Improving a minibinder against an HTH cro/C1-type domain-containing protein

The target is an HTH cro/C1-type domain-containing protein, named for its helix-turn-helix fold, and the sequence used here may be just one domain of it. The binding site is a patch of helices and loops where hydrophobic side chains lie among charged ones.

Target sequence: MRISYNPLWKLLIDREMNKKELRELSGISTASIAKLGKGENITTDVLLRICTALNCQISDIMETVPDAESEEQSDNADTGGIE

The starting minibinder, 94 residues long: GARYILRKFAKAIYFLVLNFGDEDGEEEAAKLRSPDDRYVVRSLKRDLRRLLKLGVSVDDIIKNIKKFFRRKGKEKYIGKAVNAFRKILKLVLQ

Predicted complex (target, then binder):
Amino acid sequence: MRISYNPLWKLLIDREMNKKELRELSGISTASIAKLGKGENITTDVLLRICTALNCQISDIMETVPDAESEEQSDNADTGGIE
Amino acid sequence: GARYILRKFAKAIYFLVLNFGDEDGEEEAAKLRSPDDRYVVRSLKRDLRRLLKLGVSVDDIIKNIKKFFRRKGKEKYIGKAVNAFRKILKLVLQ
Repeated sequence: MRISYNPLWKLLIDREMNKKELRELSGISTASIAKLGKGENITTDVLLRICTALNCQISDIMETVPDAESEEQSDNADTGGIE
Repeated sequence: GARYILRKFAKAIYFLVLNFGDEDGEEEAAKLRSPDDRYVVRSLKRDLRRLLKLGVSVDDIIKNIKKFFRRKGKEKYIGKAVNAFRKILKLVLQ
């Protein structure tokens, strides 16, 4: 299991924002923004600053996903077998 | 339908183009391959395919991107935005 911040990027796009605008609004460091883009761990303090700035919940900006090392491309054979 | 996808597409181009491009002139192609960039590029490809299937012209997509960037006060980035769109278009048309 790993952390994905794809929900954060989706939220920023929907709100017509970029990473620079998020940093300015939340006051988080450029290092924190870089970590988010790489999917690295960040502190809960940084998460709270983001949620406060965006007026949202933690569940709106991150999710757990399976490890991608198995290259999870869904095997299409079973979906074709429904026929 | 098409107006919603056009709006969503312009927002994603804006996100992609405006990240880290402001600070200094040292951009690297490697930044386009970060995990968050790959997610956004995949979304752009999907939405572009839908726009083309709906019959939206390339010129209209470009006009919409320019309009969005002018509204955001980012007119100086329009060239970069159109270039990013053309790269996505090339990937989709293969």

All structures and shifts in binding described here come from computation, not experiment. Each candidate alters the incumbent, meaning the best binder so far. Residues belong to the binder unless marked as the target's.

At the start, helix 1 lays Phe15 against target Trp9, Leu12 and Ile13, with Lys11 and Ala12 also meeting that isoleucine. On helix 3, Asp36 pairs with target Lys19, and Tyr39 rests on target Asn6 and Lys10. Helix 4 gathers Phe68, Arg71 and Lys72 around Glu16, in a target loop.

The first candidate is Glu27→Lys/Arg42→Asn, on helices 2 and 3, where neither old residue keeps contact with the target. Its predicted affinity exceeds that of the starting design, making it the incumbent. The new residues also stay clear of the target, so contacts do not explain the gain.

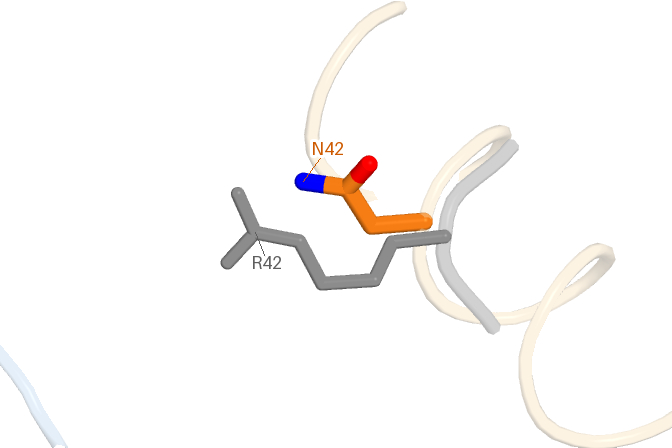
Arg42→Asn, with the old side chain gray and the new one orange; target residues, blue in other close-ups, are too distant to draw. Throughout, dashed lines are the polar contacts of just the one model drawn; the text follows the consensus of the predictions, so the two can differ.

Asp36→Gly removes a helix 3 side chain that lies against target Trp9 and Gly37 and forms a salt bridge with target Lys19. The computed effect on binding is negative, so Asp36 stays. Glycine retains only a backbone hydrogen bond to target Gly37. The binder shifts and Asp37 takes over the salt bridge, but a substitute charge apparently cannot make up for the lost packing or glycine's extra flexibility.

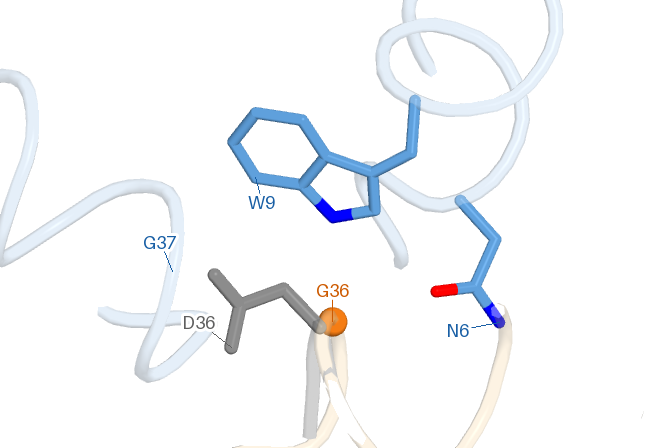
Asp36→Gly, with the old binder overlaid on the new pose, beside target Asn6, Trp9 and Gly37.

Arg71→Glu reverses a helix 4 charge that pairs with target Glu16. With it in place, the modelled binder appears to underperform the incumbent, and Arg71 is kept. Glu71 finds no lasting partner, and Lys11 pairs with target Glu16 in an altered pose. The likely cost is trading an attraction for an acid that the target's glutamate would repel.

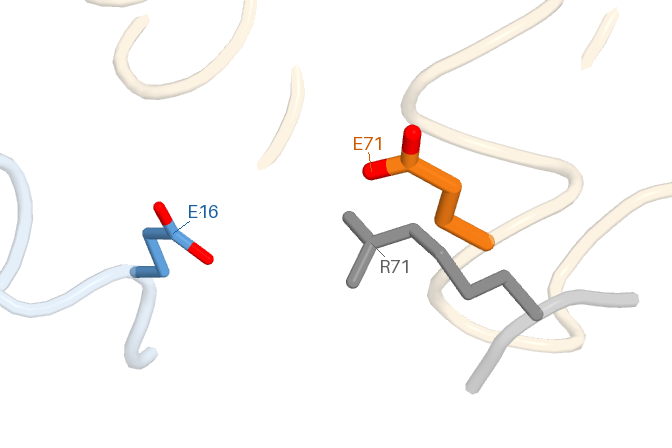
Arg71→Glu, shown with target Glu16.

Leu32→Lys puts a charge at a loop position with no stable target contact. Predicted binding is improved, and the change is carried forward. Lys32 makes no stable contact either, while the pose moves and Val40 leaves target Ile13. Lysine may suit an exposed loop better than leucine, but the interface offers no clear reason.

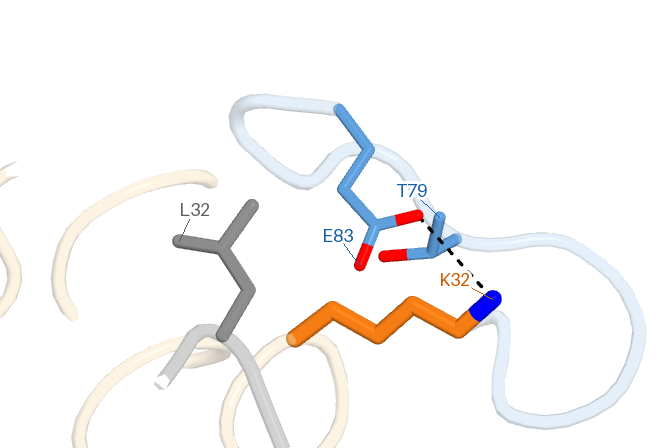
Leu32→Lys, shown with target Thr79 and Glu83.

Lys8→Gln/Val41→Ile/Ser43→Thr/Asp60→Glu alters residues on helices 1, 3 and 4, none of which steadily touches the target. Computed binding goes up, and the whole set joins the incumbent. The binder resettles, and of the new residues only Gln8 engages, hydrogen bonding to target Asp14. An amide is a good donor to a carboxylate, but this bond cannot take the credit when the changes arrive together.

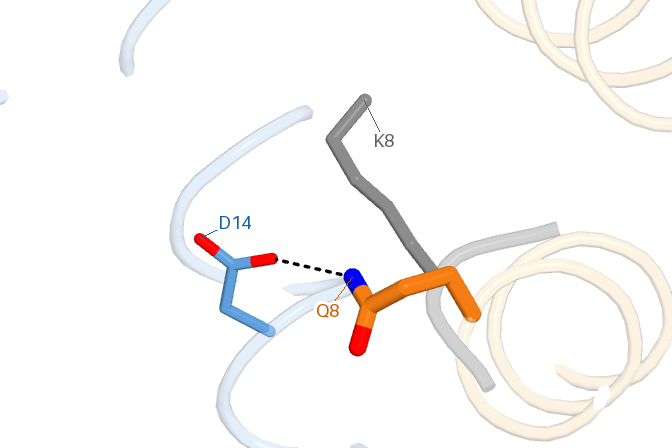
Lys8→Gln, shown with target Asp14.

Lys31→Ser shortens a loop residue that has no regular target partner. The predicted verdict is neutral, and the incumbent stands. Serine has no partner either, which probably explains why losing the charge matters little.

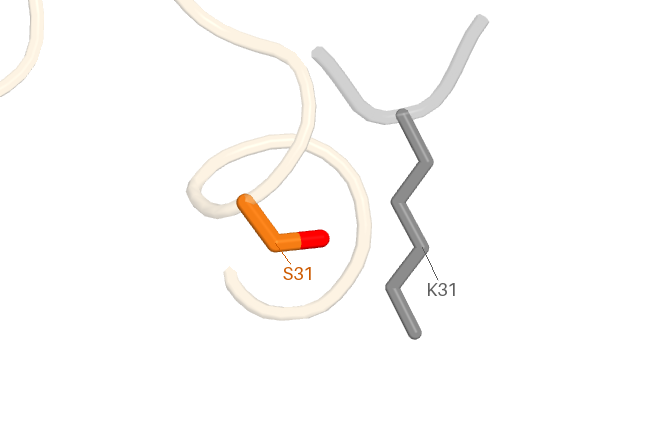
Lys31→Ser, with the old binder overlaid on the new pose and no target residue near enough to draw.

Arg38→Glu/Tyr39→Phe changes neighbours on helix 3. Arg38 forms a salt bridge with target Asp75, and Tyr39 by now lies across target Asn6, Trp9 and Lys10. The pair's predicted affinity about equals the incumbent's, and it is not adopted. Glu38 loses the bridge, while Phe39 keeps the tyrosine's partners despite a shift in pose. This suggests that both the bridge and the hydroxyl are dispensable.

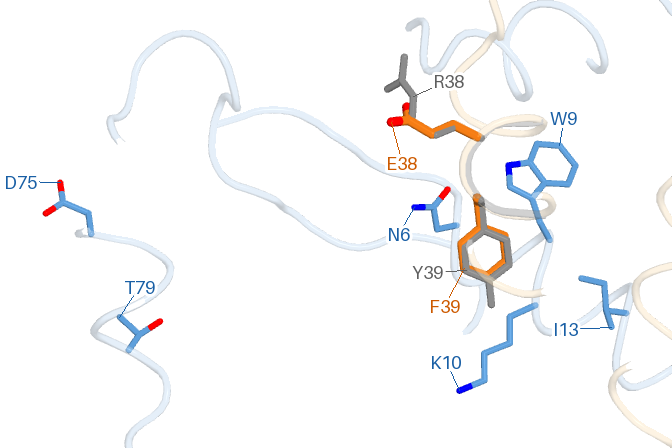
Arg38→Glu/Tyr39→Phe, among target Asn6, Trp9, Lys10, Ile13, Asp75 and Thr79.

Tyr39→Gln exchanges that same ring on target Asn6, Trp9 and Lys10 for a flexible amide. The effect on modelled binding is strongly negative, and tyrosine remains. Gln39 touches only target Asn6, to which it hydrogen bonds. As the binder moves, helix 1 picks up some contacts, but Gln8 and Asp36 lose hydrogen bonds and Pro35 leaves target Lys38. A broad aromatic face probably seats helix 3 in a way that a polar link cannot.

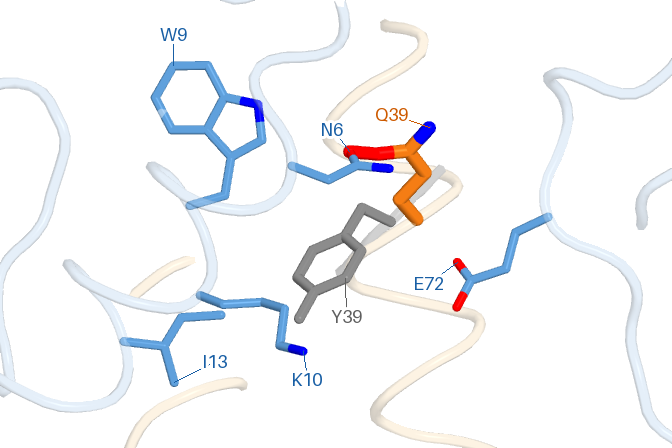
Tyr39→Gln, among target Asn6, Trp9, Lys10, Ile13 and Glu72.

Ile41→Val restores the starting residue at a helix 3 position without lasting target contact. The binder is predicted to match the incumbent, which keeps Ile41. Valine is likewise unengaged, so the isoleucine probably contributed little to the gain it accompanied.

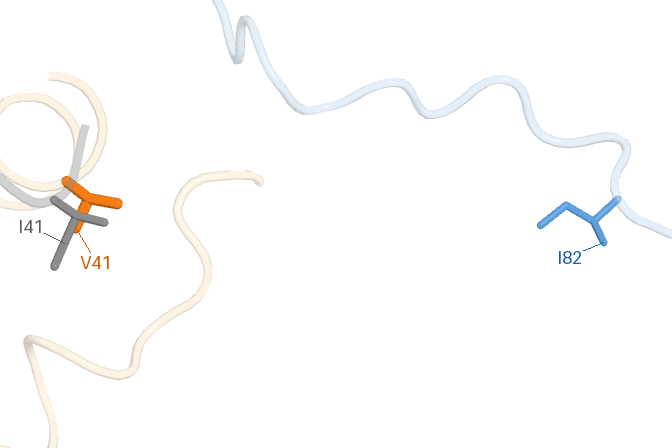
Ile41→Val, shown with target Ile82.

Lys31→Arg revisits the unpartnered loop lysine, this time keeping its charge. Computed binding is preserved, and Lys31 stays. The pose moves, but arginine gains no hold on the target. With lysine, serine and arginine faring alike, this position looks tolerant.

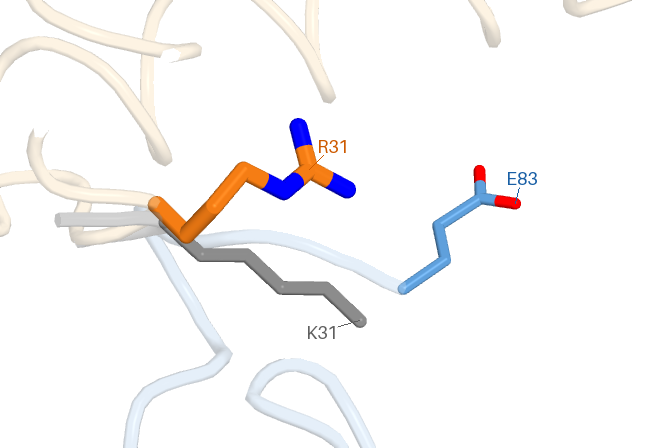
Lys31→Arg, shown with target Glu83.

Tyr14→His/Phe15→Met/Leu18→Asn/Phe20→Glu reworks helix 1. In the incumbent, Tyr14 touches target Glu16, Phe15 covers target Trp9, Leu12, Ile13 and Asn18, Leu18 meets that same asparagine, and Phe20 has no steady partner. Predicted binding goes down, and the set is dropped.

The new contacts look plentiful. His14 meets target Met17 and Asn18, Met15 keeps the phenylalanine's partners and adds target Lys19, and binder Asn18 makes a backbone hydrogen bond with target Asn18. Glu20 and Lys74 form salt bridges with target Arg23 and Glu21, respectively. However, Gln8 and Lys11 both let go of target Asp14 in the shifted pose. That loss, or the removal of large hydrophobic side chains, may outweigh the additions, though no single change can be blamed.

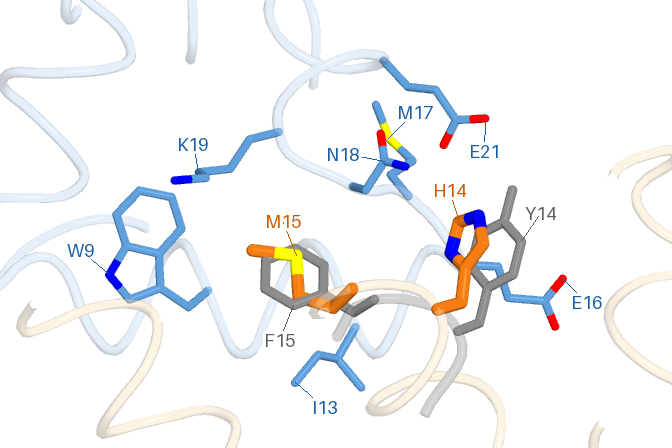
Tyr14→His/Phe15→Met, among target Trp9, Ile13, Glu16, Met17, Asn18, Lys19 and Glu21.

Tyr39→Ser/Leu91→Met replaces the ring on target Asn6, Trp9 and Lys10, along with a helix 5 leucine outside the interface. The computed verdict is a large loss, and neither change is kept. Ser39 only grazes target Asn6, Thr79 and Gly80, and Met91 stays unengaged. The binder moves, and Asp36 trades its backbone hydrogen bond with target Gly37 for a bond to target Trp9. Met91 is not tested alone, but the glutamine result points to the missing ring as the likelier cause.

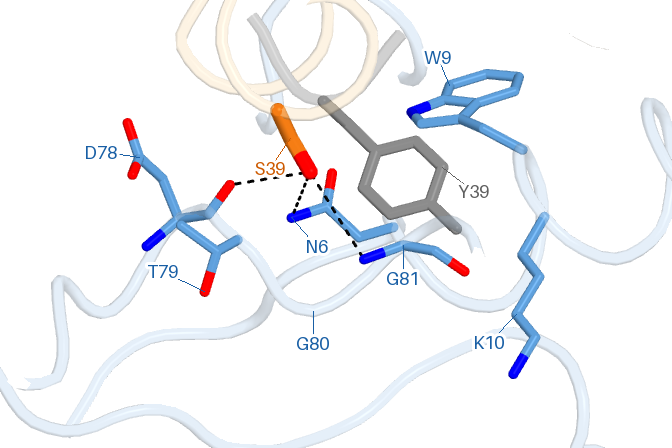
Tyr39→Ser, with target Asn6, Trp9, Lys10 and Asp78 through Gly81.

Arg33→Tyr replaces a loop arginine that has no persistent target contact. Its predicted affinity trails the incumbent's, so arginine is retained. The pose changes, but tyrosine forms no persistent contact either, leaving the loss unexplained.

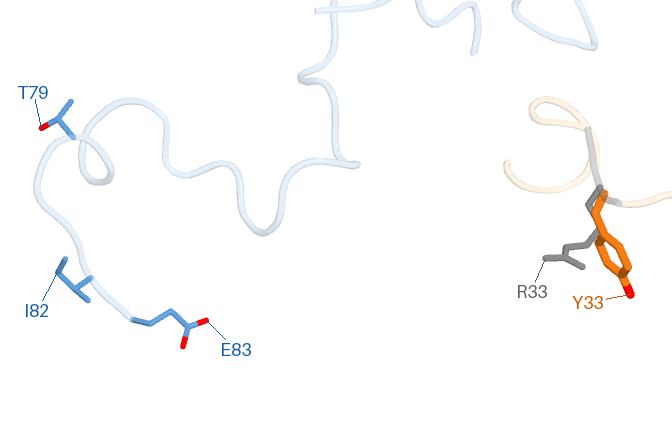
Arg33→Tyr, shown with target Thr79, Ile82 and Glu83.

Leu18→Thr/Phe68→Asp makes two hydrophobic residues polar: Leu18 on helix 1, against target Asn18, and Phe68 on helix 4, against target Glu16. The expected effect on binding is neutral, and the incumbent is unchanged. Thr18 keeps the contact and adds a hydrogen bond, whereas Asp68 brings a like charge near target Glu16. In the adjusted pose, Lys72 leans on that glutamate and Phe15 reaches target Lys19. Gains and penalties may be cancelling.

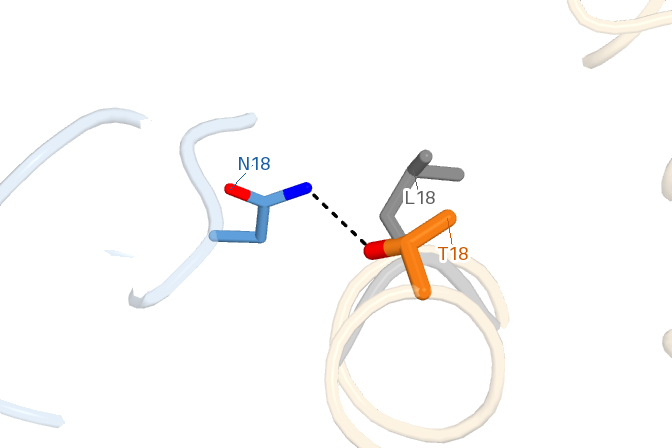
Leu18→Thr, shown with target Asn18.

Lys11→His/Phe68→Thr again replaces the ring on target Glu16, together with the helix 1 lysine that runs along target Ile13, Asp14 and Glu16 and hydrogen bonds to the aspartate's backbone. With both in place, the modelled binder falls far short of the incumbent and is set aside. His11 reaches only target Glu16, with a hydrogen bond, and Thr68 loses contact. Tyr14 and Phe15 gain contacts as the binder shifts, but Leu18's packing and Lys72's salt bridge disappear. Since the previous candidate tolerates losing Phe68, histidine's shorter reach is a plausible cause, although neither change is isolated.

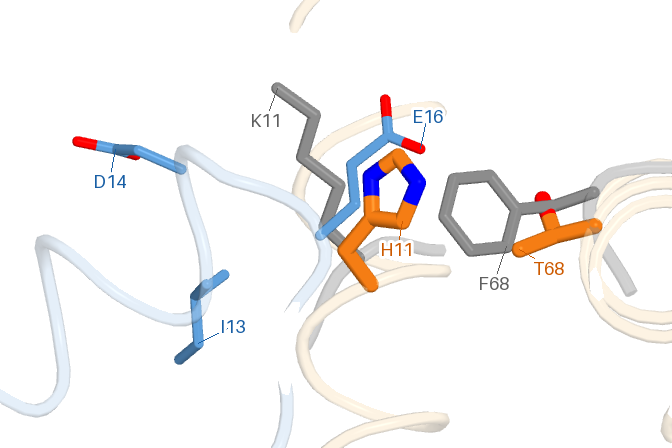
Lys11→His/Phe68→Thr, beside target Ile13, Asp14 and Glu16.

Asp37→Leu replaces a helix 3 acid that has no steady target partner in the incumbent. Predicted binding is improved, and this candidate becomes the incumbent. The pose shifts without Leu37 engaging the target, so direct contacts give no explanation. Leucine favors helices more than aspartate does and might steady the segment carrying Asp36 and Tyr39.

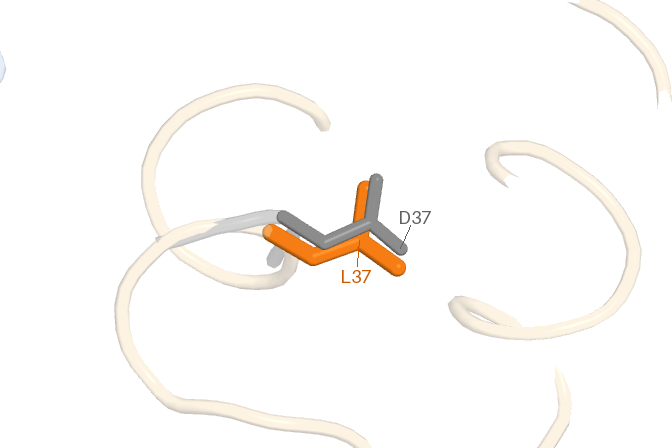
Asp37→Leu, with no target residue close enough to draw.

The best design overall thus carries Lys8→Gln/Glu27→Lys/Leu32→Lys/Asp37→Leu/Val41→Ile/Arg42→Asn/Ser43→Thr/Asp60→Glu. It is predicted to bind far better than the start, with a confidently modelled interface.

Its sequence: GARYILRQFAKAIYFLVLNFGDEDGEKEAAKKRSPDLRYVINTLKRDLRRLLKLGVSVDEIIKNIKKFFRRKGKEKYIGKAVNAFRKILKLVLQ

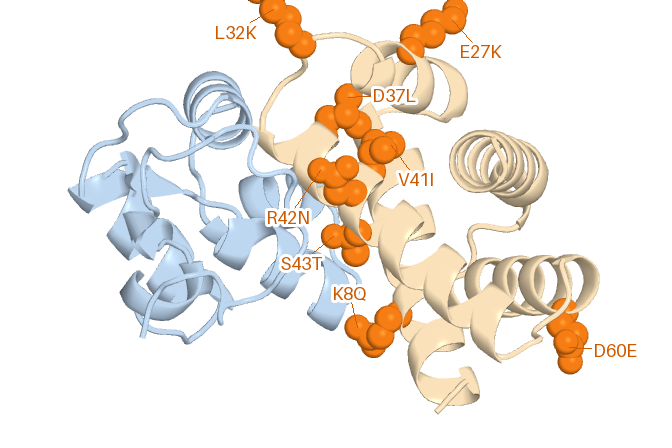
The whole final complex, target pale blue and binder pale orange, with side chains that differ from the start as orange spheres.

Against this target, the predictions favor keeping the central contacts and varying their surroundings: among the adopted residues, only Gln8 steadily touches the target. Such outlying changes are hard to foresee, and Arg33→Tyr shows that they can also lower predicted binding.

The clearest preference is for an aromatic ring at position 39, over target Asn6, Trp9 and Lys10. The predictions also favor aspartate at 36 for target Lys19 and a positive side chain at 71 for target Glu16. Grouped changes suggest, less firmly, a long lysine at 11 and a hydrogen bond donor at 8 for target Asp14, and phenylalanine at 15 on target Trp9, Leu12 and Ile13. The changes to avoid are a small or polar replacement for the ring at 39, glycine at 36, an acid at 71, and reworkings of helix 1 that give up its hold on target Asp14.